The binder covers a mostly helical face of Alba, a DNA/RNA-binding protein from a Candidatus Bathyarchaeota archaeon. Two helices and their neighbouring loops present aromatic and aliphatic side chains, edged by polar groups. The binder is an antibody Fv.

Target sequence: MGSQLDTIKVGKKEVWAYVTACITSFNSGCKELTIRARGDAISKAVDVVNSLERSFLKKIDIKDIKISSDELEDGDKKIWKSAIEIRIAIS

Starting Fv: VH: EVKLQESGPGLVAPSQSLSITCTVSGFSPTNYADNWVRQPPGKGLEWLGMISSNDFTSYNSALKSRLSISKDNSKSQVFLKMNSLQTDDTARYYCARADLLKTPFGMDYWGQGTSVTVSS VL: DIELTQSPASLAVSLGQRATISCRASKSLLIEGKNLLFWYQQKPGQPPKLLIYLASNRASGVPDRFWGSGSGTDFTLNIHPVEEEDAATYYCQHFYFPPITFGAGTKLEIK

The two are predicted to dock like this:
């Protein structure tokens, strides 16, 4: 699948692994990334963006931050989890 | 293109400190990581640490207590300091640059290396 | 720390034949569809030269007779057809998270 906007889904892996994933996505010619996370991973998504700028990329431009509530299924009932999308670009 | 050249002392006595300078010339990318890698005679490659264009450092965990990597952007130089040398620190020491947006953490530019012998 | 195990330690291959070199990681190097594995060639008396980045991409100036494959924990470097100038030691390297580590190397000889 070719993506017009690459998405990195932050989950249970280490912050550093997601930082590295972002760098490799920019390497593939992508100018923008969307960093997405739910629930407990929301703080980690912010850490990924901040660590990326502090560690490797001179200037990261935060284009958009959206918060939302995702409806998920847990067995036979619905639950809601907070979510974030952070859209970033390098210049 | 980027060119790297290491300059070091050659011979060092045991328990002394090692200082090596890597001088970088030519076109330089904005986002990079400069790495130090050593190779004992007849043996494989050992990563020592890196310093990024944003001054972020990371070190080989087994050697971290003895290593310091720094740089001087005005002189286009990267420095390796290693303390408490022993004979098993004898190796060829390389500096190598990874262009983060071209080959991510693949080191695409290497100096020729400088030989360091630890002997009394 | 992530360990990289290369096999074989050495091999001898006839001109024109295929050489296959293996690198196995102690932990998956795959994240978000990318394999964080790199291959280097080192000829005697020379610094290493980057051959392959992100498991399968050839670095600039590397002939297409070199190619990398694999994913997750199991990776290979292939050389076909093998030529005289390919006599060298080959190393794999990762950067999934610090520290960076190299495999122990595989020495290729031309018989």

All structures and binding effects here are predicted from modelled interfaces, not measured. H: and L: mark the binder's heavy and light chains, each numbered sequentially rather than by an antibody scheme, and unprefixed residues belong to the target. Each candidate is built on and compared with the baseline, the best design so far.

## Candidate 1: H:N31F/H:L101K

H:Asn31 in CDR-H1 touches Leu57 and hydrogen-bonds to the Lys58 backbone. H:Leu101 in CDR-H3 rests on Ile90, and its backbone bonds to Asn27. If both mutations are made, the binder is predicted to bind worse.

H:Phe31 reaches Phe56 and Leu57 but cannot make the hydrogen bond, while H:Lys101 keeps its backbone bond but leaves Ile90. Either loss could explain the decline.

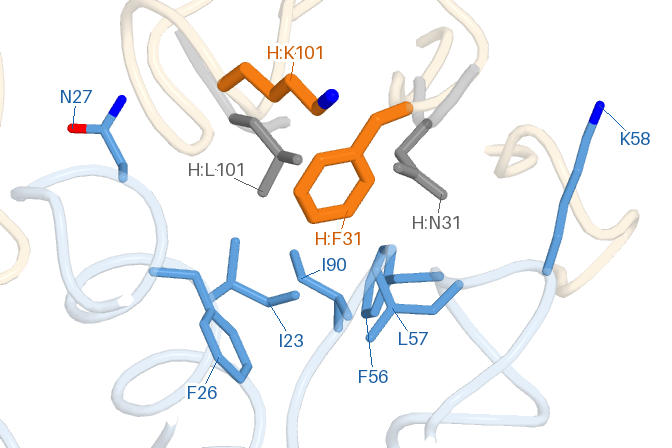
H:N31F/H:L101K near Asn27, Leu57, Lys58 and Ile90, with old side chains gray, new ones orange and target residues blue. Only one of the repeated predictions is pictured each time, with dashes for its possible hydrogen bonds; the text counts only contacts that most of the models share.

## Candidate 2: H:F56M/H:L101V

H:Phe56 in CDR-H2 lies against the target's Trp16, Ser55 and Phe56, and H:Leu101 contacts Asn27 and Ile90. The predicted effect on binding is a large reduction.

No reliable bound arrangement emerges. Methionine lacks a flat ring to set against the target's aromatics, and valine may fall short of Ile90, but their effects cannot be separated.

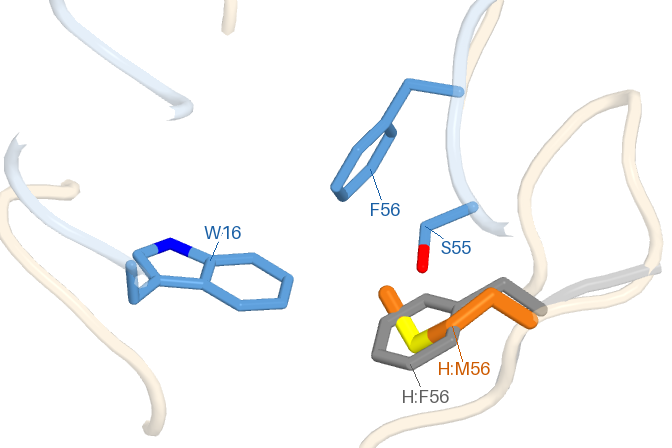
H:F56M beside the target's Trp16, Ser55 and Phe56.

## Candidate 3: L:I31Y/L:P98R

L:Ile31 in CDR-L1 sits among Lys13, Ala17, Tyr18 and Ala21, while L:Pro98 in CDR-L3 meets Trp16. Predicted affinity is severely compromised.

L:Tyr31 keeps those neighbours and adds hydrogen bonds to the Ala17 and Tyr18 backbones, but L:Arg98 finds no lasting partner. The binder shifts, losing other light-chain contacts with Ile8, Lys13 and Ala17. Tyrosine's bulk or arginine's charge may be responsible.

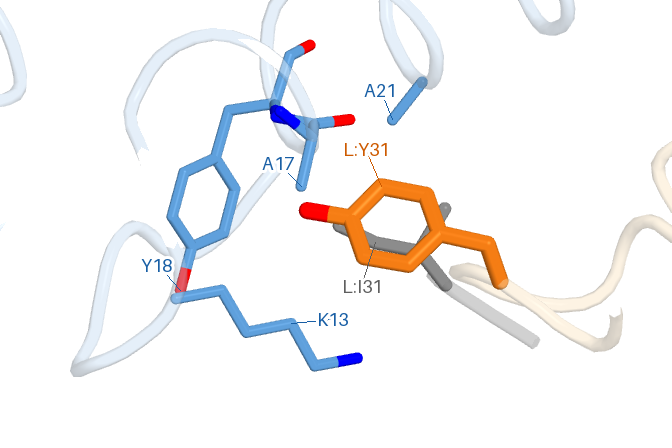
L:I31Y with Lys13, Ala17, Tyr18 and Ala21.

## Candidate 4: H:L100I/H:K102R/H:P104L

In CDR-H3, H:Leu100 touches Phe56, the H:Lys102 backbone bonds to Asn27, and H:Pro104 covers Thr24 and Asn27. With these mutations, modelled binding appears essentially unaffected.

H:Ile100 trades Phe56 for a backbone bond to Asn27, and H:Arg102 keeps its own. H:Leu104 meets Ile23 and Asn27, while H:Phe105 loses Ile23. Gains and losses seem to balance, and the baseline stays.

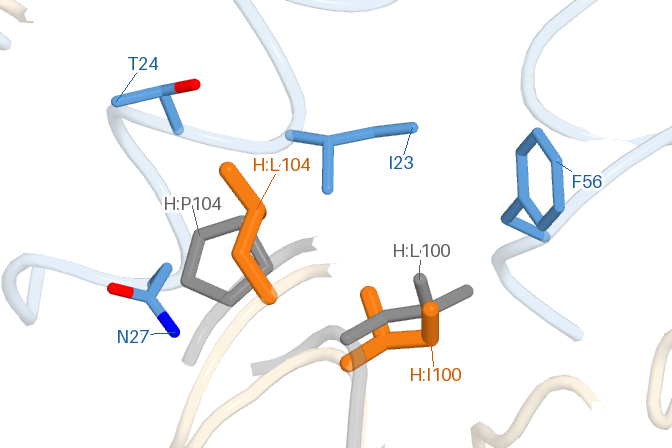
H:P104L and H:L100I with Ile23, Thr24, Asn27 and Phe56.

## Candidate 5: L:E32L/L:F95Y/L:F97N

L:Glu32 in CDR-L1 lies against Ile8 and Ala21. In CDR-L3, L:Phe95 grazes Thr20 and L:Phe97 contacts Glu14. This binder is expected to be looser than the baseline.

L:Leu32 keeps both partners, L:Tyr95 only brushes Thr20 and Phe56, and L:Asn97 hardly reaches Glu14. L:Leu30 loses its backbone bond to Lys13, and L:Ile31 leaves Tyr18. The new polar groups may cost water contacts without earning hydrogen bonds in return.

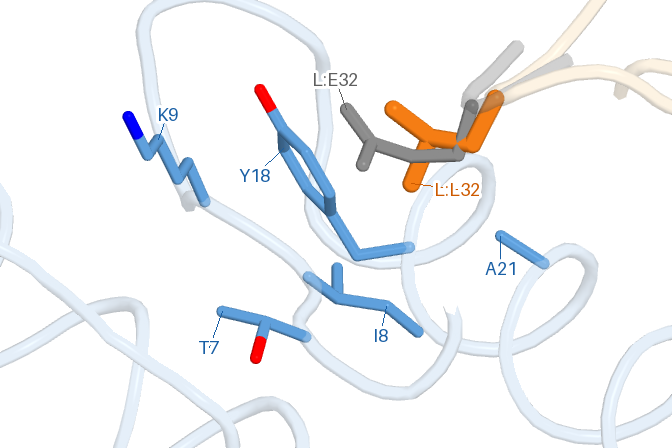
L:E32L near Ile8, Tyr18 and Ala21.

## Candidate 6: H:F105K/L:Y53F/L:L54K

H:Phe105 in CDR-H3 nestles against Thr20, Ile23 and Phe56. The framework residue L:Tyr53 skims Asn27, and L:Leu54 in CDR-L2 touches Thr24. If these mutations are made, the binder should bind far worse, according to the prediction.

The complex cannot be placed with confidence. Putting two lysines against uncharged surface is a plausible cause, especially where a ring had covered a hydrophobic patch.

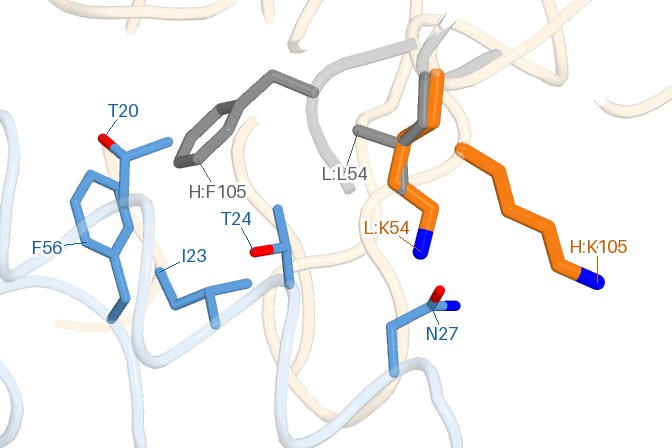
H:F105K and L:L54K, laid onto the baseline pose, with Thr20, Ile23, Thr24 and Phe56.

## Candidate 7: H:L100G/L:P98A

H:Leu100 and L:Pro98 each contact a target aromatic, Phe56 and Trp16 respectively. The computed effect is a large reduction in binding.

The binder moves: H:Gly100 has no stable partner, the L:Ala98 backbone bonds to Asn27, and CDR-H1 lets go of Leu57 and Lys58. Trimming both residues probably removes packing and loop rigidity that held the orientation.

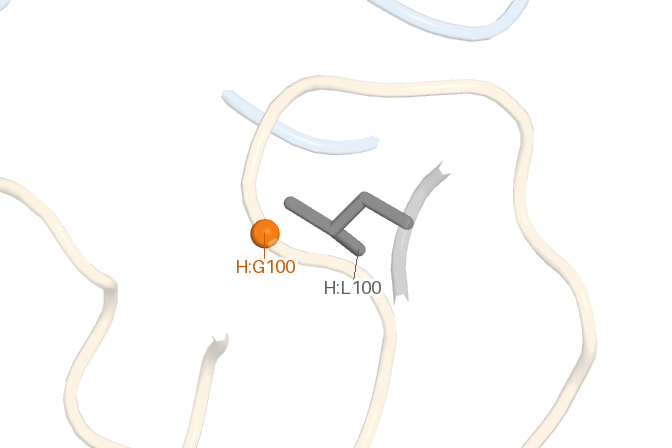
H:L100G, with the baseline binder laid onto the new pose and no target residue close enough to draw.

## Candidate 8: H:L101Q/H:F105E/L:Y96H

H:Leu101 contacts Asn27 and Ile90, H:Phe105 covers Thr20, Ile23 and Phe56, and L:Tyr96 in CDR-L3 rests on Ala17. Expected affinity is badly compromised.

No dependable pose is found. Both charges have now fared poorly at H:105, which suggests a need for a nonpolar side chain, although neither was tested alone.

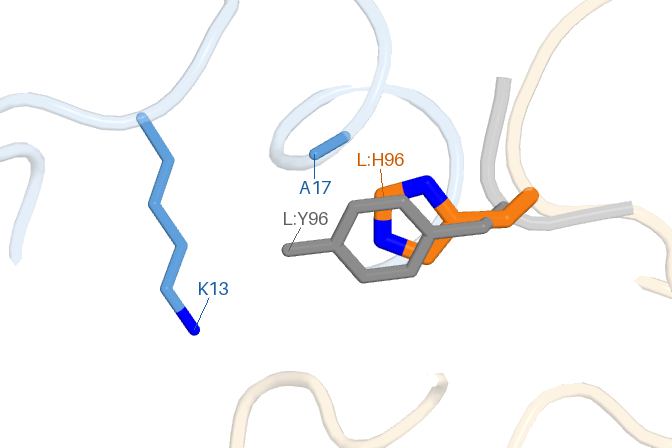
L:Y96H, laid onto the baseline pose, beside Lys13 and Ala17.

## Candidate 9: L:E32L

This mutation from candidate 5 returns alone, replacing the glutamate that touches Ile8 and Ala21. In its presence, predicted binding appears about the same.

L:Leu32 adds Tyr18, and L:Lys34 gains a hydrogen bond to Ser28, but neighbouring residues lose contacts with Lys13, Ala17 and Tyr18. The exchange looks even, and the baseline stays. Candidate 5's decline therefore probably involves its CDR-L3 mutations.

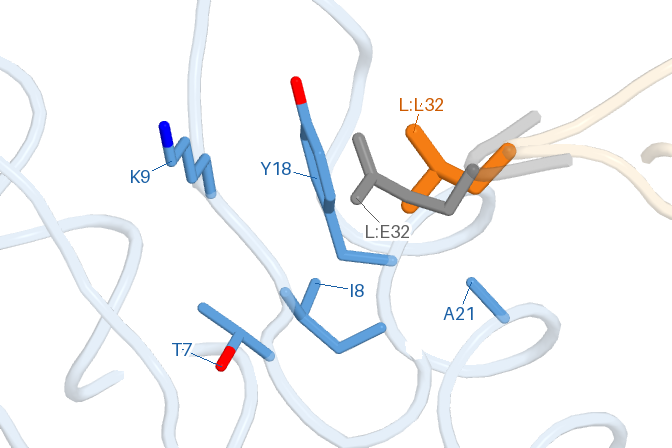
L:E32L with Ile8, Tyr18 and Ala21.

## Candidate 10: H:N31P/H:S52K

H:Asn31 touches Leu57 and bonds to the Lys58 backbone. H:Ser52 in CDR-H2 touches Phe56 and bonds to the Ser55 backbone. The binder is predicted to be far looser than the baseline.

Its position on the target becomes uncertain. Proline cannot donate a hydrogen bond, and lysine is probably too long for serine's place, so two links to the target backbone may vanish together.

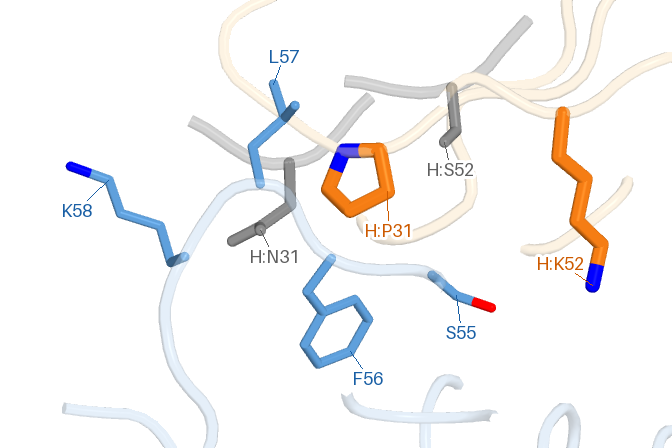
H:N31P/H:S52K beside Ser55, Phe56, Leu57 and Lys58.

## Candidate 11: L:F97G

The L:Phe97 ring lies against Glu14. If it is removed, the binder is expected to bind better.

L:Gly97 only skims Trp16, yet new contacts appear elsewhere: L:Phe95 with Thr20, H:Pro104 with Ile23, and H:Asn54 with Lys58. Glycine may let CDR-L3 settle more comfortably, with a backbone freedom that candidate 5's asparagine offers less of. L:F97G enters the baseline.

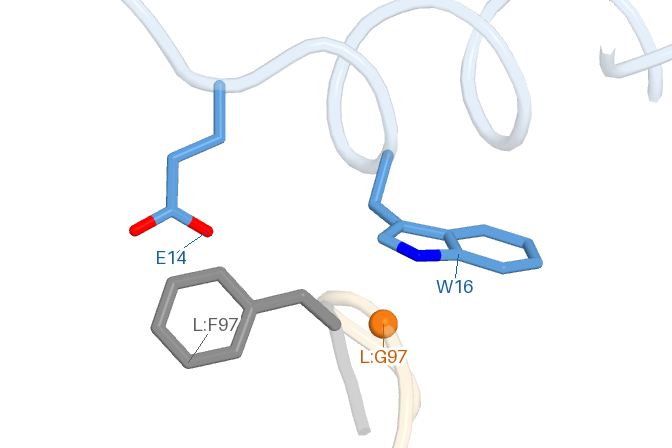
L:F97G near Glu14 and Trp16.

## Candidate 12: H:A33M/L:E32L/L:P98M

H:Ala33 in CDR-H1 has no regular target partner, L:Glu32 touches Ile8 and Ala21, and L:Pro98 touches Trp16. The predicted effect on binding is an improvement.

H:Met33 also stays off the target, L:Leu32 meets Lys13, Tyr18 and Ala21, and L:Met98 brushes Phe56. L:Ile31 and L:Tyr96 take up Trp16 as H:Phe56 releases it. This repacking may be the benefit, but the comparison cannot assign credit. All three mutations carry forward.

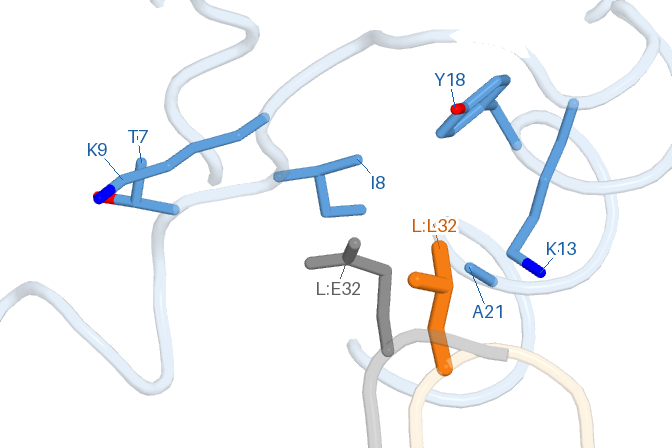
L:E32L among Ile8, Lys13, Tyr18 and Ala21.

## Candidate 13: L:M98P

L:Met98, in light contact with Phe56, reverts to proline. Modelled affinity is compromised.

L:Pro98 and H:Phe56 regain Trp16, while L:Ile31 and L:Tyr96 lose it. This isolates methionine as the preferred residue in this background, and it stays. Long, flexible and uncharged, unlike the proline, alanine or arginine tried here, it may help its neighbours fit around Trp16.

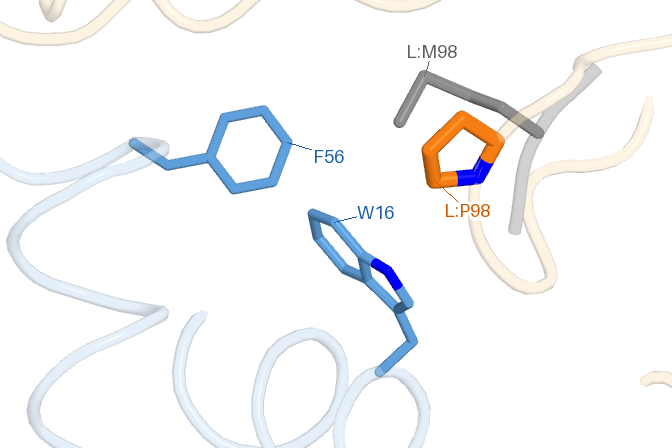
L:M98P with Trp16 and Phe56.

## Candidate 14: H:L101Y/L:L36V/L:Y96W

H:Leu101 contacts Asn27 and Ile90, L:Leu36 in CDR-L1 rests on Thr20, and L:Tyr96 now lies against Trp16. With these mutations, computed binding appears greatly diminished.

H:Tyr101 keeps Ile90 but loses the Asn27 bond, L:Val36 only grazes Thr20 and Thr24, and L:Trp96 moves to Lys13 and Ala17. L:Ile31 also leaves Trp16, and H:Phe56 leaves the target's Phe56. Mismatched sizes probably disturb packing on both aromatics.

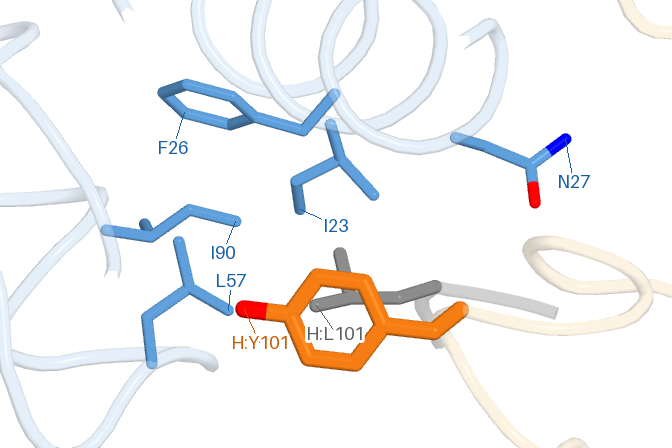
H:L101Y near Ile23, Phe26, Asn27 and Ile90.

## Candidate 15: H:N54G/H:L101N

H:Asn54 in CDR-H2 bonds to the Glu53 and Leu57 backbones and touches Ser55, Phe56 and Lys58. H:Leu101 contacts Asn27 and Ile90. The binder is expected to be much looser than the baseline.

No trustworthy complex results. Glycine removes an amide that probably grips the helix end, while asparagine is a poor partner for Ile90. Either could contribute.

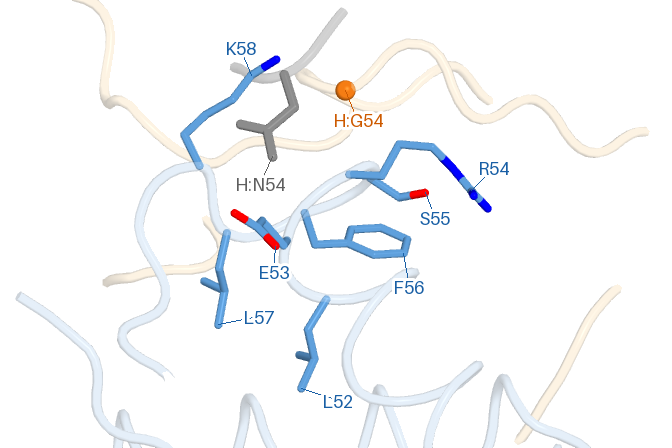
H:N54G beside Glu53, Ser55, Phe56, Leu57 and Lys58.

## Candidate 16: L:L36I/L:P99L

L:Leu36 rests on Thr20, and L:Pro99 in CDR-L3 makes no consistent target contact. If both are mutated, the binder is predicted to bind better.

L:Ile36 keeps Thr20, and L:Leu99 remains off the target. L:Met98 now presses against both Trp16 and Phe56, and H:Met50 regains Phe56. Replacing proline may reposition the loop, or isoleucine may fit better, as neither is isolated. Both enter the baseline.

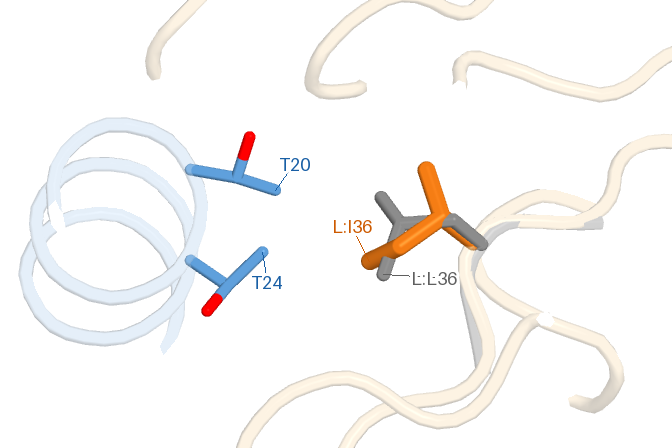
L:L36I beside Thr20 and Thr24.

## The resulting design

Candidate 16 is the best overall, carrying H:A33M/L:E32L/L:L36I/L:F97G/L:P98M/L:P99L. It is predicted to bind far better than the starting Fv, with a confidently modelled interface.

Final Fv: VH: EVKLQESGPGLVAPSQSLSITCTVSGFSPTNYMDNWVRQPPGKGLEWLGMISSNDFTSYNSALKSRLSISKDNSKSQVFLKMNSLQTDDTARYYCARADLLKTPFGMDYWGQGTSVTVSS VL: DIELTQSPASLAVSLGQRATISCRASKSLLILGKNILFWYQQKPGQPPKLLIYLASNRASGVPDRFWGSGSGTDFTLNIHPVEEEDAATYYCQHFYGMLITFGAGTKLEIK

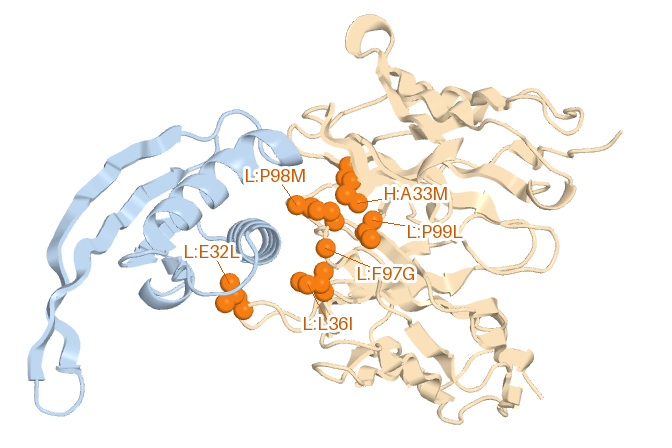
The final complex, with the target pale blue, the binder pale orange and the side chains that differ from the start as orange spheres.

## What this target wants

The predictions favor hydrophobic cover over the target's Phe56 and Trp16. H:Met50, H:Phe56, H:Leu100, H:Phe105 and L:Phe95 surround Phe56, L:Ile31 and L:Tyr96 cover Trp16, and L:Met98 bridges the two. Aliphatic side chains suit Thr20 (L:Ile36), Thr24 (L:Leu54) and Ile90 (H:Leu101).

They also favor keeping small polar residues at H:31, H:52 and H:54, which bond to the target backbone between Glu53 and Lys58, along with the CDR-H3 backbone bonds to Asn27. The clearest room for predicted gains is in CDR-L3, where glycine at L:97 and methionine at L:98 each have support from a single mutation.

The predictions disfavor charge at H:105 or L:98, loss of the ring at H:56, glycine at H:54 or H:100, and larger rings at L:31 or L:96. Every candidate replacing H:Leu101 also fares worse. These warnings all come from combined mutations, so each is less certain than the result for the combination.